Side-chain replacements in a nanobody against bacterial ADP-ribosyl-(dinitrogen reductase) hydrolase

Target hydrolase: MAVYISPAVKKKIEEKHCLTLDEVYEAISGRLAGFLEDIREQHKSDPPTLWFIGSTDFGKLVKIAFIFKDGTMIIRTAYEANHRELAIYKKYA

Starting nanobody, numbered sequentially along the chain: QVQLQESGGGLVQAGGSLRLSCTTSGRTDSILRLSWFRQAPGEEREFVGAILWSSGSTYYADSVKGRFTISRDNAKNTFYLQMNSLKTEDTAVYYCAALVLVDRGRSLRARRYWGQGTQVTVSS

Predicted structure:
Amino acid sequence: MAVYISPAVKKKIEEKHCLTLDEVYEAISGRLAGFLEDIREQHKSDPPTLWFIGSTDFGKLVKIAFIFKDGTMIIRTAYEANHRELAIYKKYA
Amino acid sequence: QVQLQESGGGLVQAGGSLRLSCTTSGRTDSILRLSWFRQAPGEEREFVGAILWSSGSTYYADSVKGRFTISRDNAKNTFYLQMNSLKTEDTAVYYCAALVLVDRGRSLRARRYWGQGTQVTVSS
């Protein structure tokens, strides 16, 4: 599966969310379970935004939001997961 | 501080079946995911399958899909790997592993714990 991170998203992840791209790729490989759909009105999209939580090599839990397009995972954002997001993921994924 | 203990390994003929057990103890309420891995001599450790502890959802490596099944018994703090239609290439040391939430402060952290392993040998 191919992964695409645009320059703008890369900058946001690194500068705003303080993650390295290595940590993002580690979390993709360290995905804990399946994908969930983001159905909130403020985040509606077509194709829909999906998300998951993955663990980096050093154990950081990272939420990754993305869309699928033509077999490619296009990253929308990534940041450290909070307790609420982990609880939702544990319940529904 | 989660302890894992595998059991159920042994010698079995190709085409046969074997069930492995992994008993968990310690702070099991923090377990995120339980997994089976295996390692043949001279090979890297290979993912076999996992169960998401909270939902019970399972998923498997392609090499074992349809032949292996993971299940759990919460009352006994035990999860299982049922291996059917065994092949000689399934010969390996099988490890259970737990991914455990260990830091609940501002940053969530997880740590992986391993059992000691149990040998499975499939003869032709």

Every structure and effect described here comes from computational prediction, and none is measured.

1. Should the binder carry Ser57Met in CDR2, its predicted affinity falls relative to the starting design, our initial reference. Serine hydrogen-bonds to the backbone of target Ala93. Methionine has no hydroxyl to offer, which may be why the variant cannot be placed reliably.

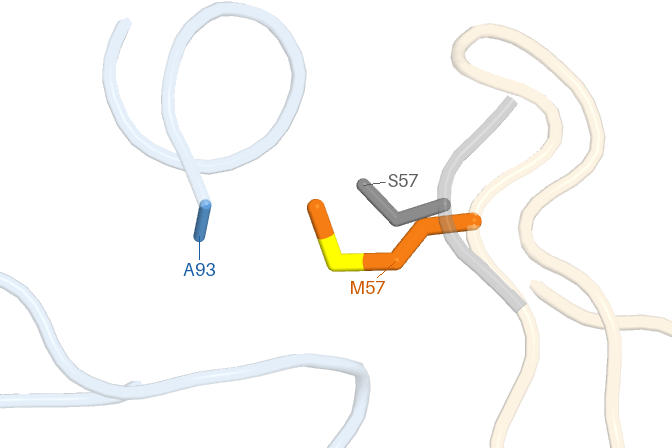
Ser57Met near target Ala93, with the old side chain gray, the new one orange and the target blue. In every panel, a dashed line is a polar contact in that particular model; a bond that most other predictions lack is treated as absent in the text.

2. The thing to know about Leu101Tyr in CDR3 is that it weakens the modelled interaction. Leucine rests against target Leu86. The variant's docking is uncertain, but a larger, rigid ring plausibly fits this aliphatic contact less well.

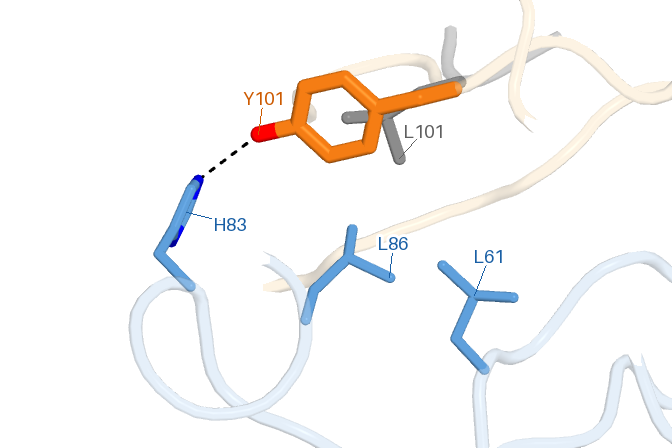
Leu101Tyr with target Leu61, His83 and Leu86.

3. For the complex, Leu108Ile in CDR3 is predicted to be an affinity-reducing change. Leucine nestles among target Leu61, Asn82, His83 and Leu86, whereas the variant has no dependable binding mode. Since the two side chains are isomers, shape probably matters here beyond hydrophobicity.

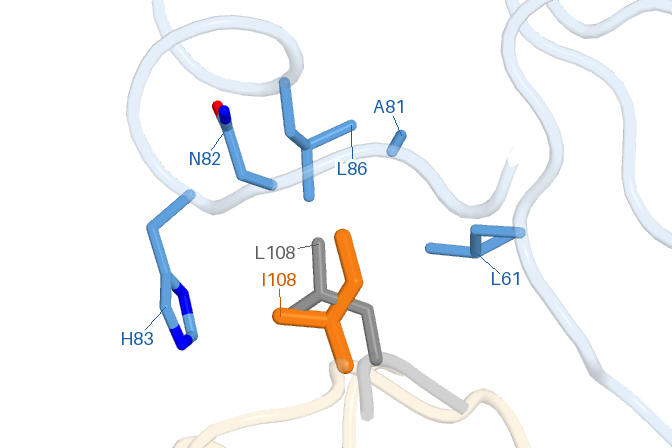
Leu108Ile with target Leu61, Asn82, His83 and Leu86.

4. This round looks at Ser54Tyr + Arg104Asn, in CDR2 and CDR3. Predicted call: reduces binding. Ser54 touches target Lys90 and hydrogen-bonds to its backbone, while Arg104 has no consistent partner. Losing the serine's bond is a reasonable suspect, but the replacements come together and the new geometry is unclear.

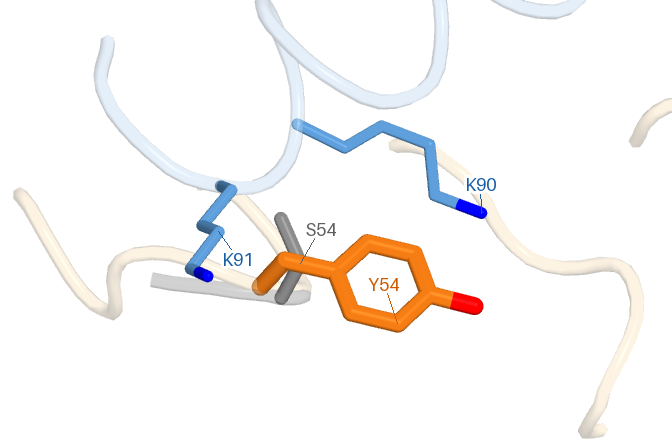
Ser54Tyr overlaid on the reference pose, with target Lys90 and Lys91.

5. Should the binder carry Ala110Val in CDR3, its affinity is expected to rise. The main-chain hydrogen bond with target Gly59 survives, and valine's extra methyl groups now press against target Gly59 and Leu61, probably filling spare room. Binder Tyr59 also gains contact with target Gly34. This variant becomes the reference.

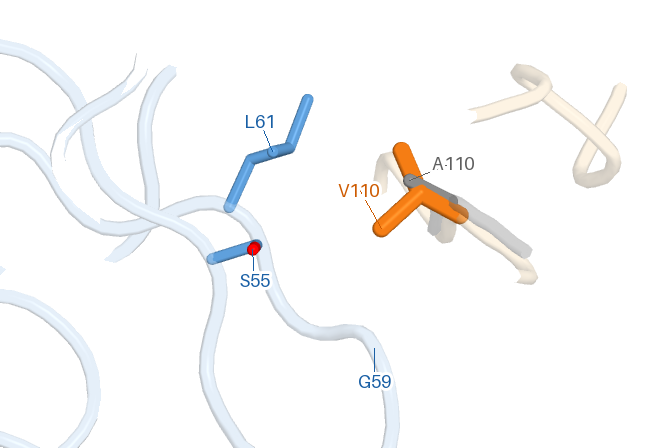
Ala110Val with target Ser55, Gly59 and Leu61.

6. The thing to know about Ser55Asp in CDR2 is that it greatly weakens the predicted interaction. Serine only grazes target Lys90 and Lys91. An acid might seem suited to those lysines, yet the variant finds no convincing placement, and these light contacts do not explain the loss.

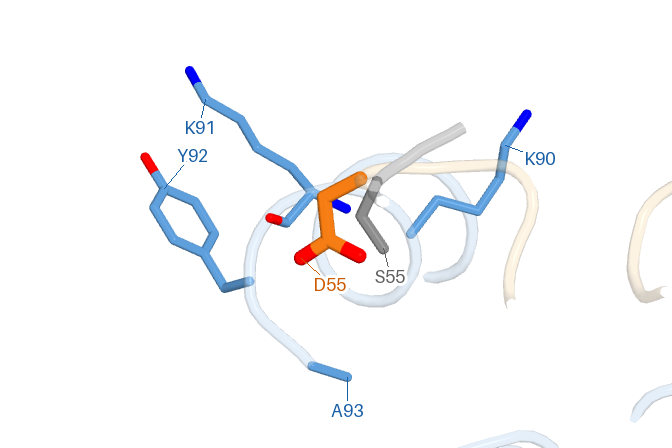
Ser55Asp overlaid on the reference pose, with target Lys90 through Ala93.

7. For the complex, Arg33Asp + Ser57Trp, in CDR1 and CDR2, is computed to be strongly affinity-reducing. Arg33 and Ser57 hydrogen-bond to the target backbone at Arg31 and Ala93, respectively. Neither new side chain seems likely to reproduce those bonds, though the structure is uncertain and the blame cannot be divided.

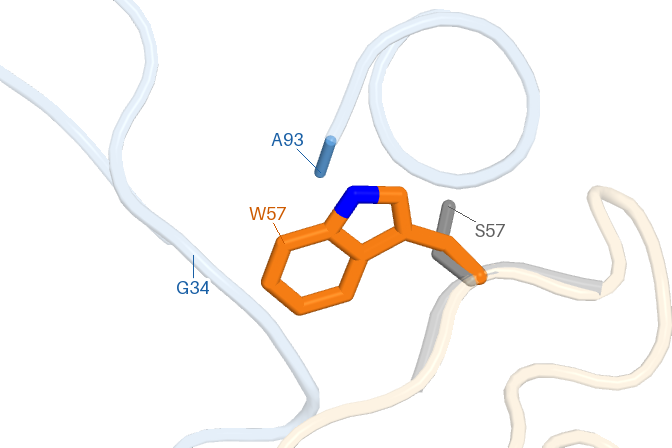
Ser57Trp overlaid on the reference pose, with target Gly34 and Ala93.

8. Next is Gly105Tyr + Ser107Asp in CDR3. Predicted call: sharply reduces binding. The glycine backbone hydrogen-bonds to target His83, and Ser107 brushes target Glu80. Tyrosine could distort the loop, or aspartate could repel the glutamate. With paired replacements and no trustworthy pose, both remain guesses.

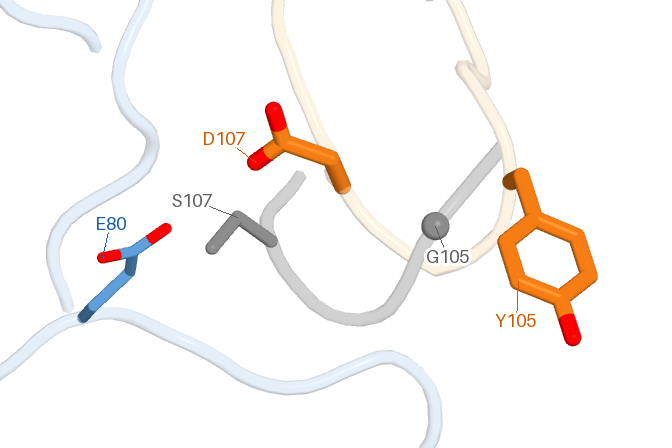
Gly105Tyr + Ser107Asp with target Glu80.

9. Should the binder carry Arg109Glu in CDR3, its predicted affinity drops steeply. Arginine forms a salt bridge with target Glu80 while lying against the similarly charged target Lys60. The variant docks unreliably. Turning that bridge into repulsion presumably costs more than any attraction to the lysine repays.

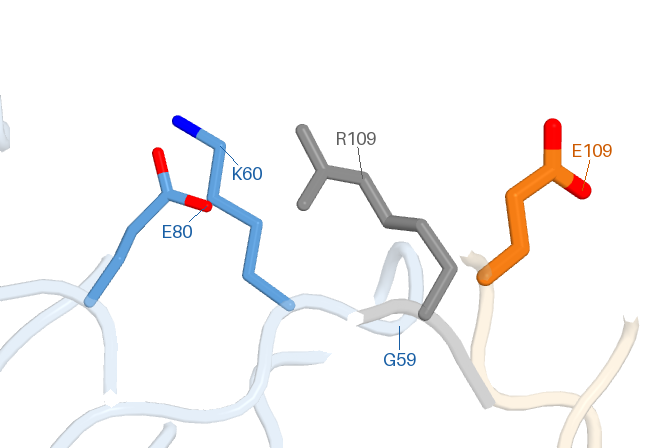
Arg109Glu overlaid on the reference pose, with target Gly59, Lys60 and Glu80.

10. The thing to know about Leu101Trp in CDR3 is that it severely weakens the modelled interaction. Leucine still leans on target Leu86 in the reference, and the tryptophan variant has no clear placement. Together with round 2, this suggests little tolerance for bulky aromatics here.

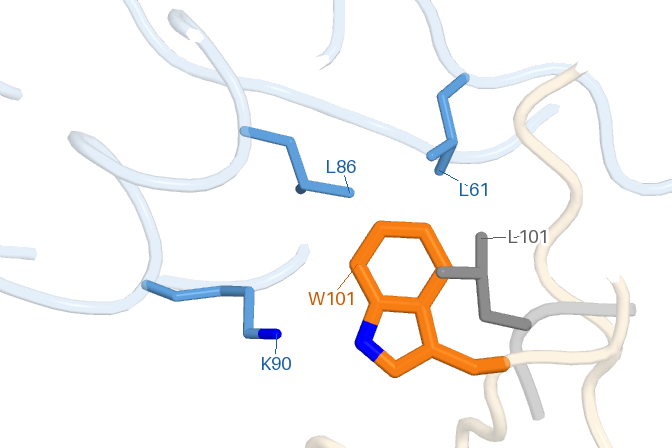
Leu101Trp with target Leu61, Leu86 and Lys90.

11. For the complex, Leu52Phe in CDR2 is predicted to be an affinity-enhancing change. Leucine reaches only target Ala33, while phenylalanine also meets target Leu32, Tyr89, Lys90 and Ala93. The ring seems to fill a largely nonpolar space between a loop and a helix. Binder Ser55 gains a hydrogen bond to the target Ala93 backbone, although binder Arg104 now sits near the like charge of target Lys90. Phe52 joins Val110 in the reference.

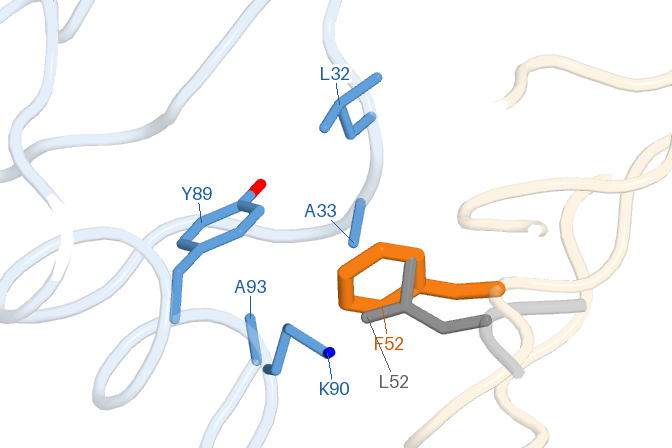
Leu52Phe with target Leu32, Ala33, Tyr89, Lys90 and Ala93.

12. Ser55Asp comes up again, now alongside Phe52. Predicted call: greatly reduces binding. This time serine has a hydrogen bond to lose, to the backbone of target Ala93. The variant's pose is again doubtful. Aspartate fares badly with or without that bond in the reference, so its charge or size may be the problem.

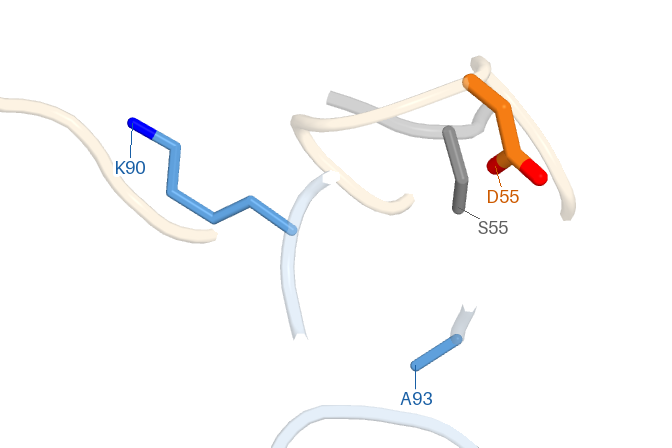
Ser55Asp overlaid on the reference pose, with target Lys90 and Ala93.

13. Should the binder carry Gly105Glu in CDR3, its computed affinity falls. The backbones of binder residues 104 and 105 both lose their hydrogen bonds to target His83, which glutamate merely skims. Binder Arg104 is no longer close to target Lys90, but binder Arg109 approaches the like charge of target Lys60. Glycine may permit a loop shape that larger residues disturb.

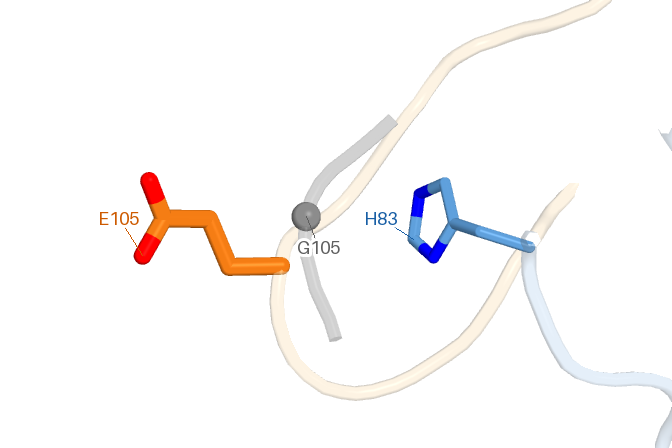
Gly105Glu with target His83.

14. The thing to know about Tyr59Phe + Leu99Ile, in CDR2 and CDR3, is that it strengthens the predicted interaction. Tyrosine contacts target Ala33 and Gly34 and hydrogen-bonds to the latter's backbone. Phenylalanine, lacking the hydroxyl, lies along target Arg31, Leu32 and Ala33 instead. Leu99 only grazes target Leu32 and Ser55, whereas isoleucine sits firmly against that leucine. Better nonpolar packing appears to outweigh the lost hydrogen bonds, including the one from binder Ser55 to target Ala93. Both replacements enter the reference, and neither can be credited alone.

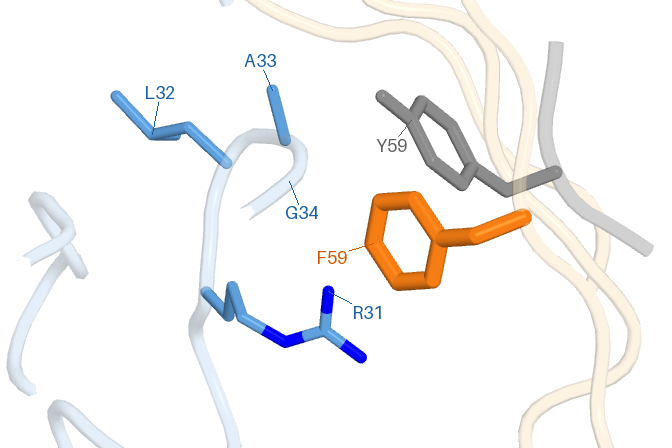
Tyr59Phe with target Arg31, Leu32, Ala33 and Gly34.

15. For the complex, the reversion Phe52Leu is modelled as strongly affinity-reducing. Leucine keeps target Ala33 but gives up the ring's other partners. Binder Phe59 also loses target Arg31, and binder Ile99 loses target Leu32. The ring therefore seems to support its neighbours' packing as well as its own, and Phe52 stays.

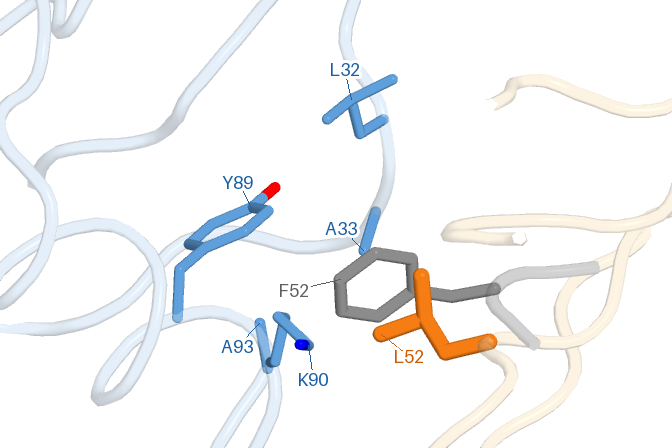
Phe52Leu with target Leu32, Ala33, Tyr89, Lys90 and Ala93.

16. This round looks at Arg109Leu + Arg112Lys in CDR3. Predicted call: reduces binding. Leucine forfeits the salt bridge to target Glu80 and the packing against target Lys60, leaving a faint touch on target Gly59. Position 112 loses its marginal contact with target Ser55. The missing bridge is the likelier cause, in line with round 9, though it is not isolated here.

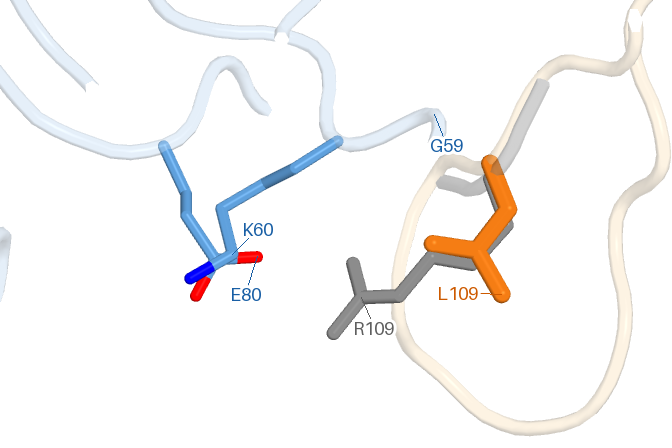
Arg109Leu with target Gly59, Lys60 and Glu80.

17. Should the binder carry Arg104Asn + Ser107Arg in CDR3, its affinity is expected to fall. Position 104 loses its backbone hydrogen bond to target His83. Arg107, like the serine, hardly reaches target Glu80 and forms no salt bridge. Binder Ser55 regains its bond to target Ala93, apparently without compensating. Either replacement might have shifted the loop.

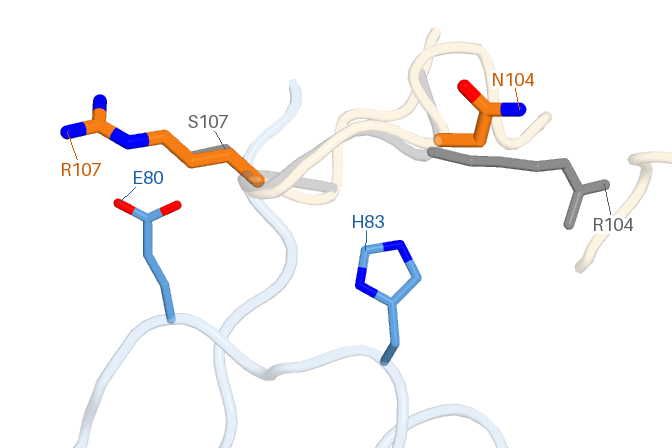
Arg104Asn + Ser107Arg with target Glu80 and His83.

18. The thing to know about Arg33Asp alone, in CDR1, is that it weakens the computed interaction. Aspartate still rests on target Leu32 but lacks arginine's hydrogen bond to the target Arg31 backbone. Binder Arg109 also comes away from target Lys60. Arginine's reach and ability to donate hydrogen bonds probably matter here.

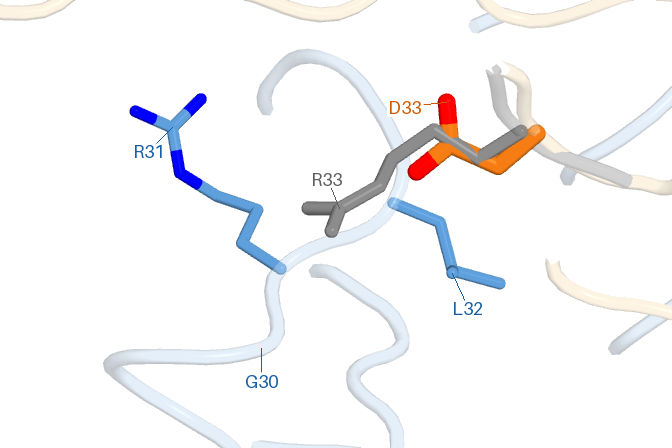
Arg33Asp with target Gly30, Arg31 and Leu32.

The best design overall is the reference from round 14, carrying Leu52Phe + Tyr59Phe + Leu99Ile + Ala110Val. It is predicted to bind far better than the start, with a confidently modelled interface.

Its sequence: QVQLQESGGGLVQAGGSLRLSCTTSGRTDSILRLSWFRQAPGEEREFVGAIFWSSGSTFYADSVKGRFTISRDNAKNTFYLQMNSLKTEDTAVYYCAAIVLVDRGRSLRVRRYWGQGTQVTVSS

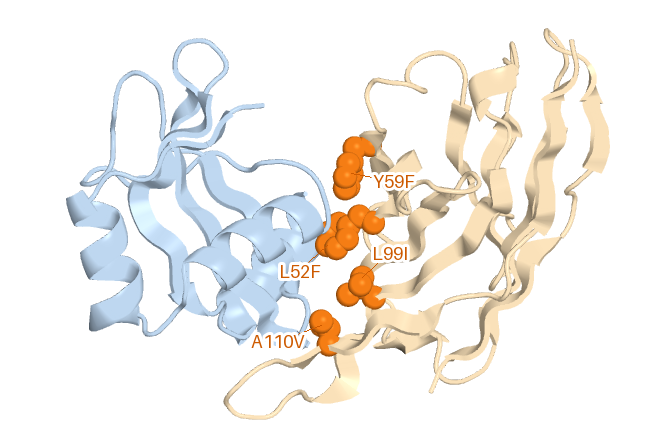
The final complex, with the target pale blue, the binder pale orange and the replaced side chains as orange spheres.

The predictions favor fuller nonpolar packing that preserves the main polar anchors. The clearest case is an aromatic ring at binder position 52, spanning target Leu32, Ala33 and the helix around Tyr89. Binder Phe59 and Ile99, supported only as a pair, cover the same target loop. Valine suits position 110 beside target Gly59 and Leu61, while position 108 prefers leucine to isoleucine.

For polar contacts, they favor keeping binder Arg109 opposite target Glu80, Arg33 against the target backbone, and small hydroxyl side chains at 54 and 57. Binder Arg104 and Gly105 are worth retaining for their backbone bonds to target His83. They disfavor acids at binder positions 33, 55, 105 and 109, large aromatics at 101, and bulkier residues at 57. A nearby target lysine is not reason enough to add a negative charge.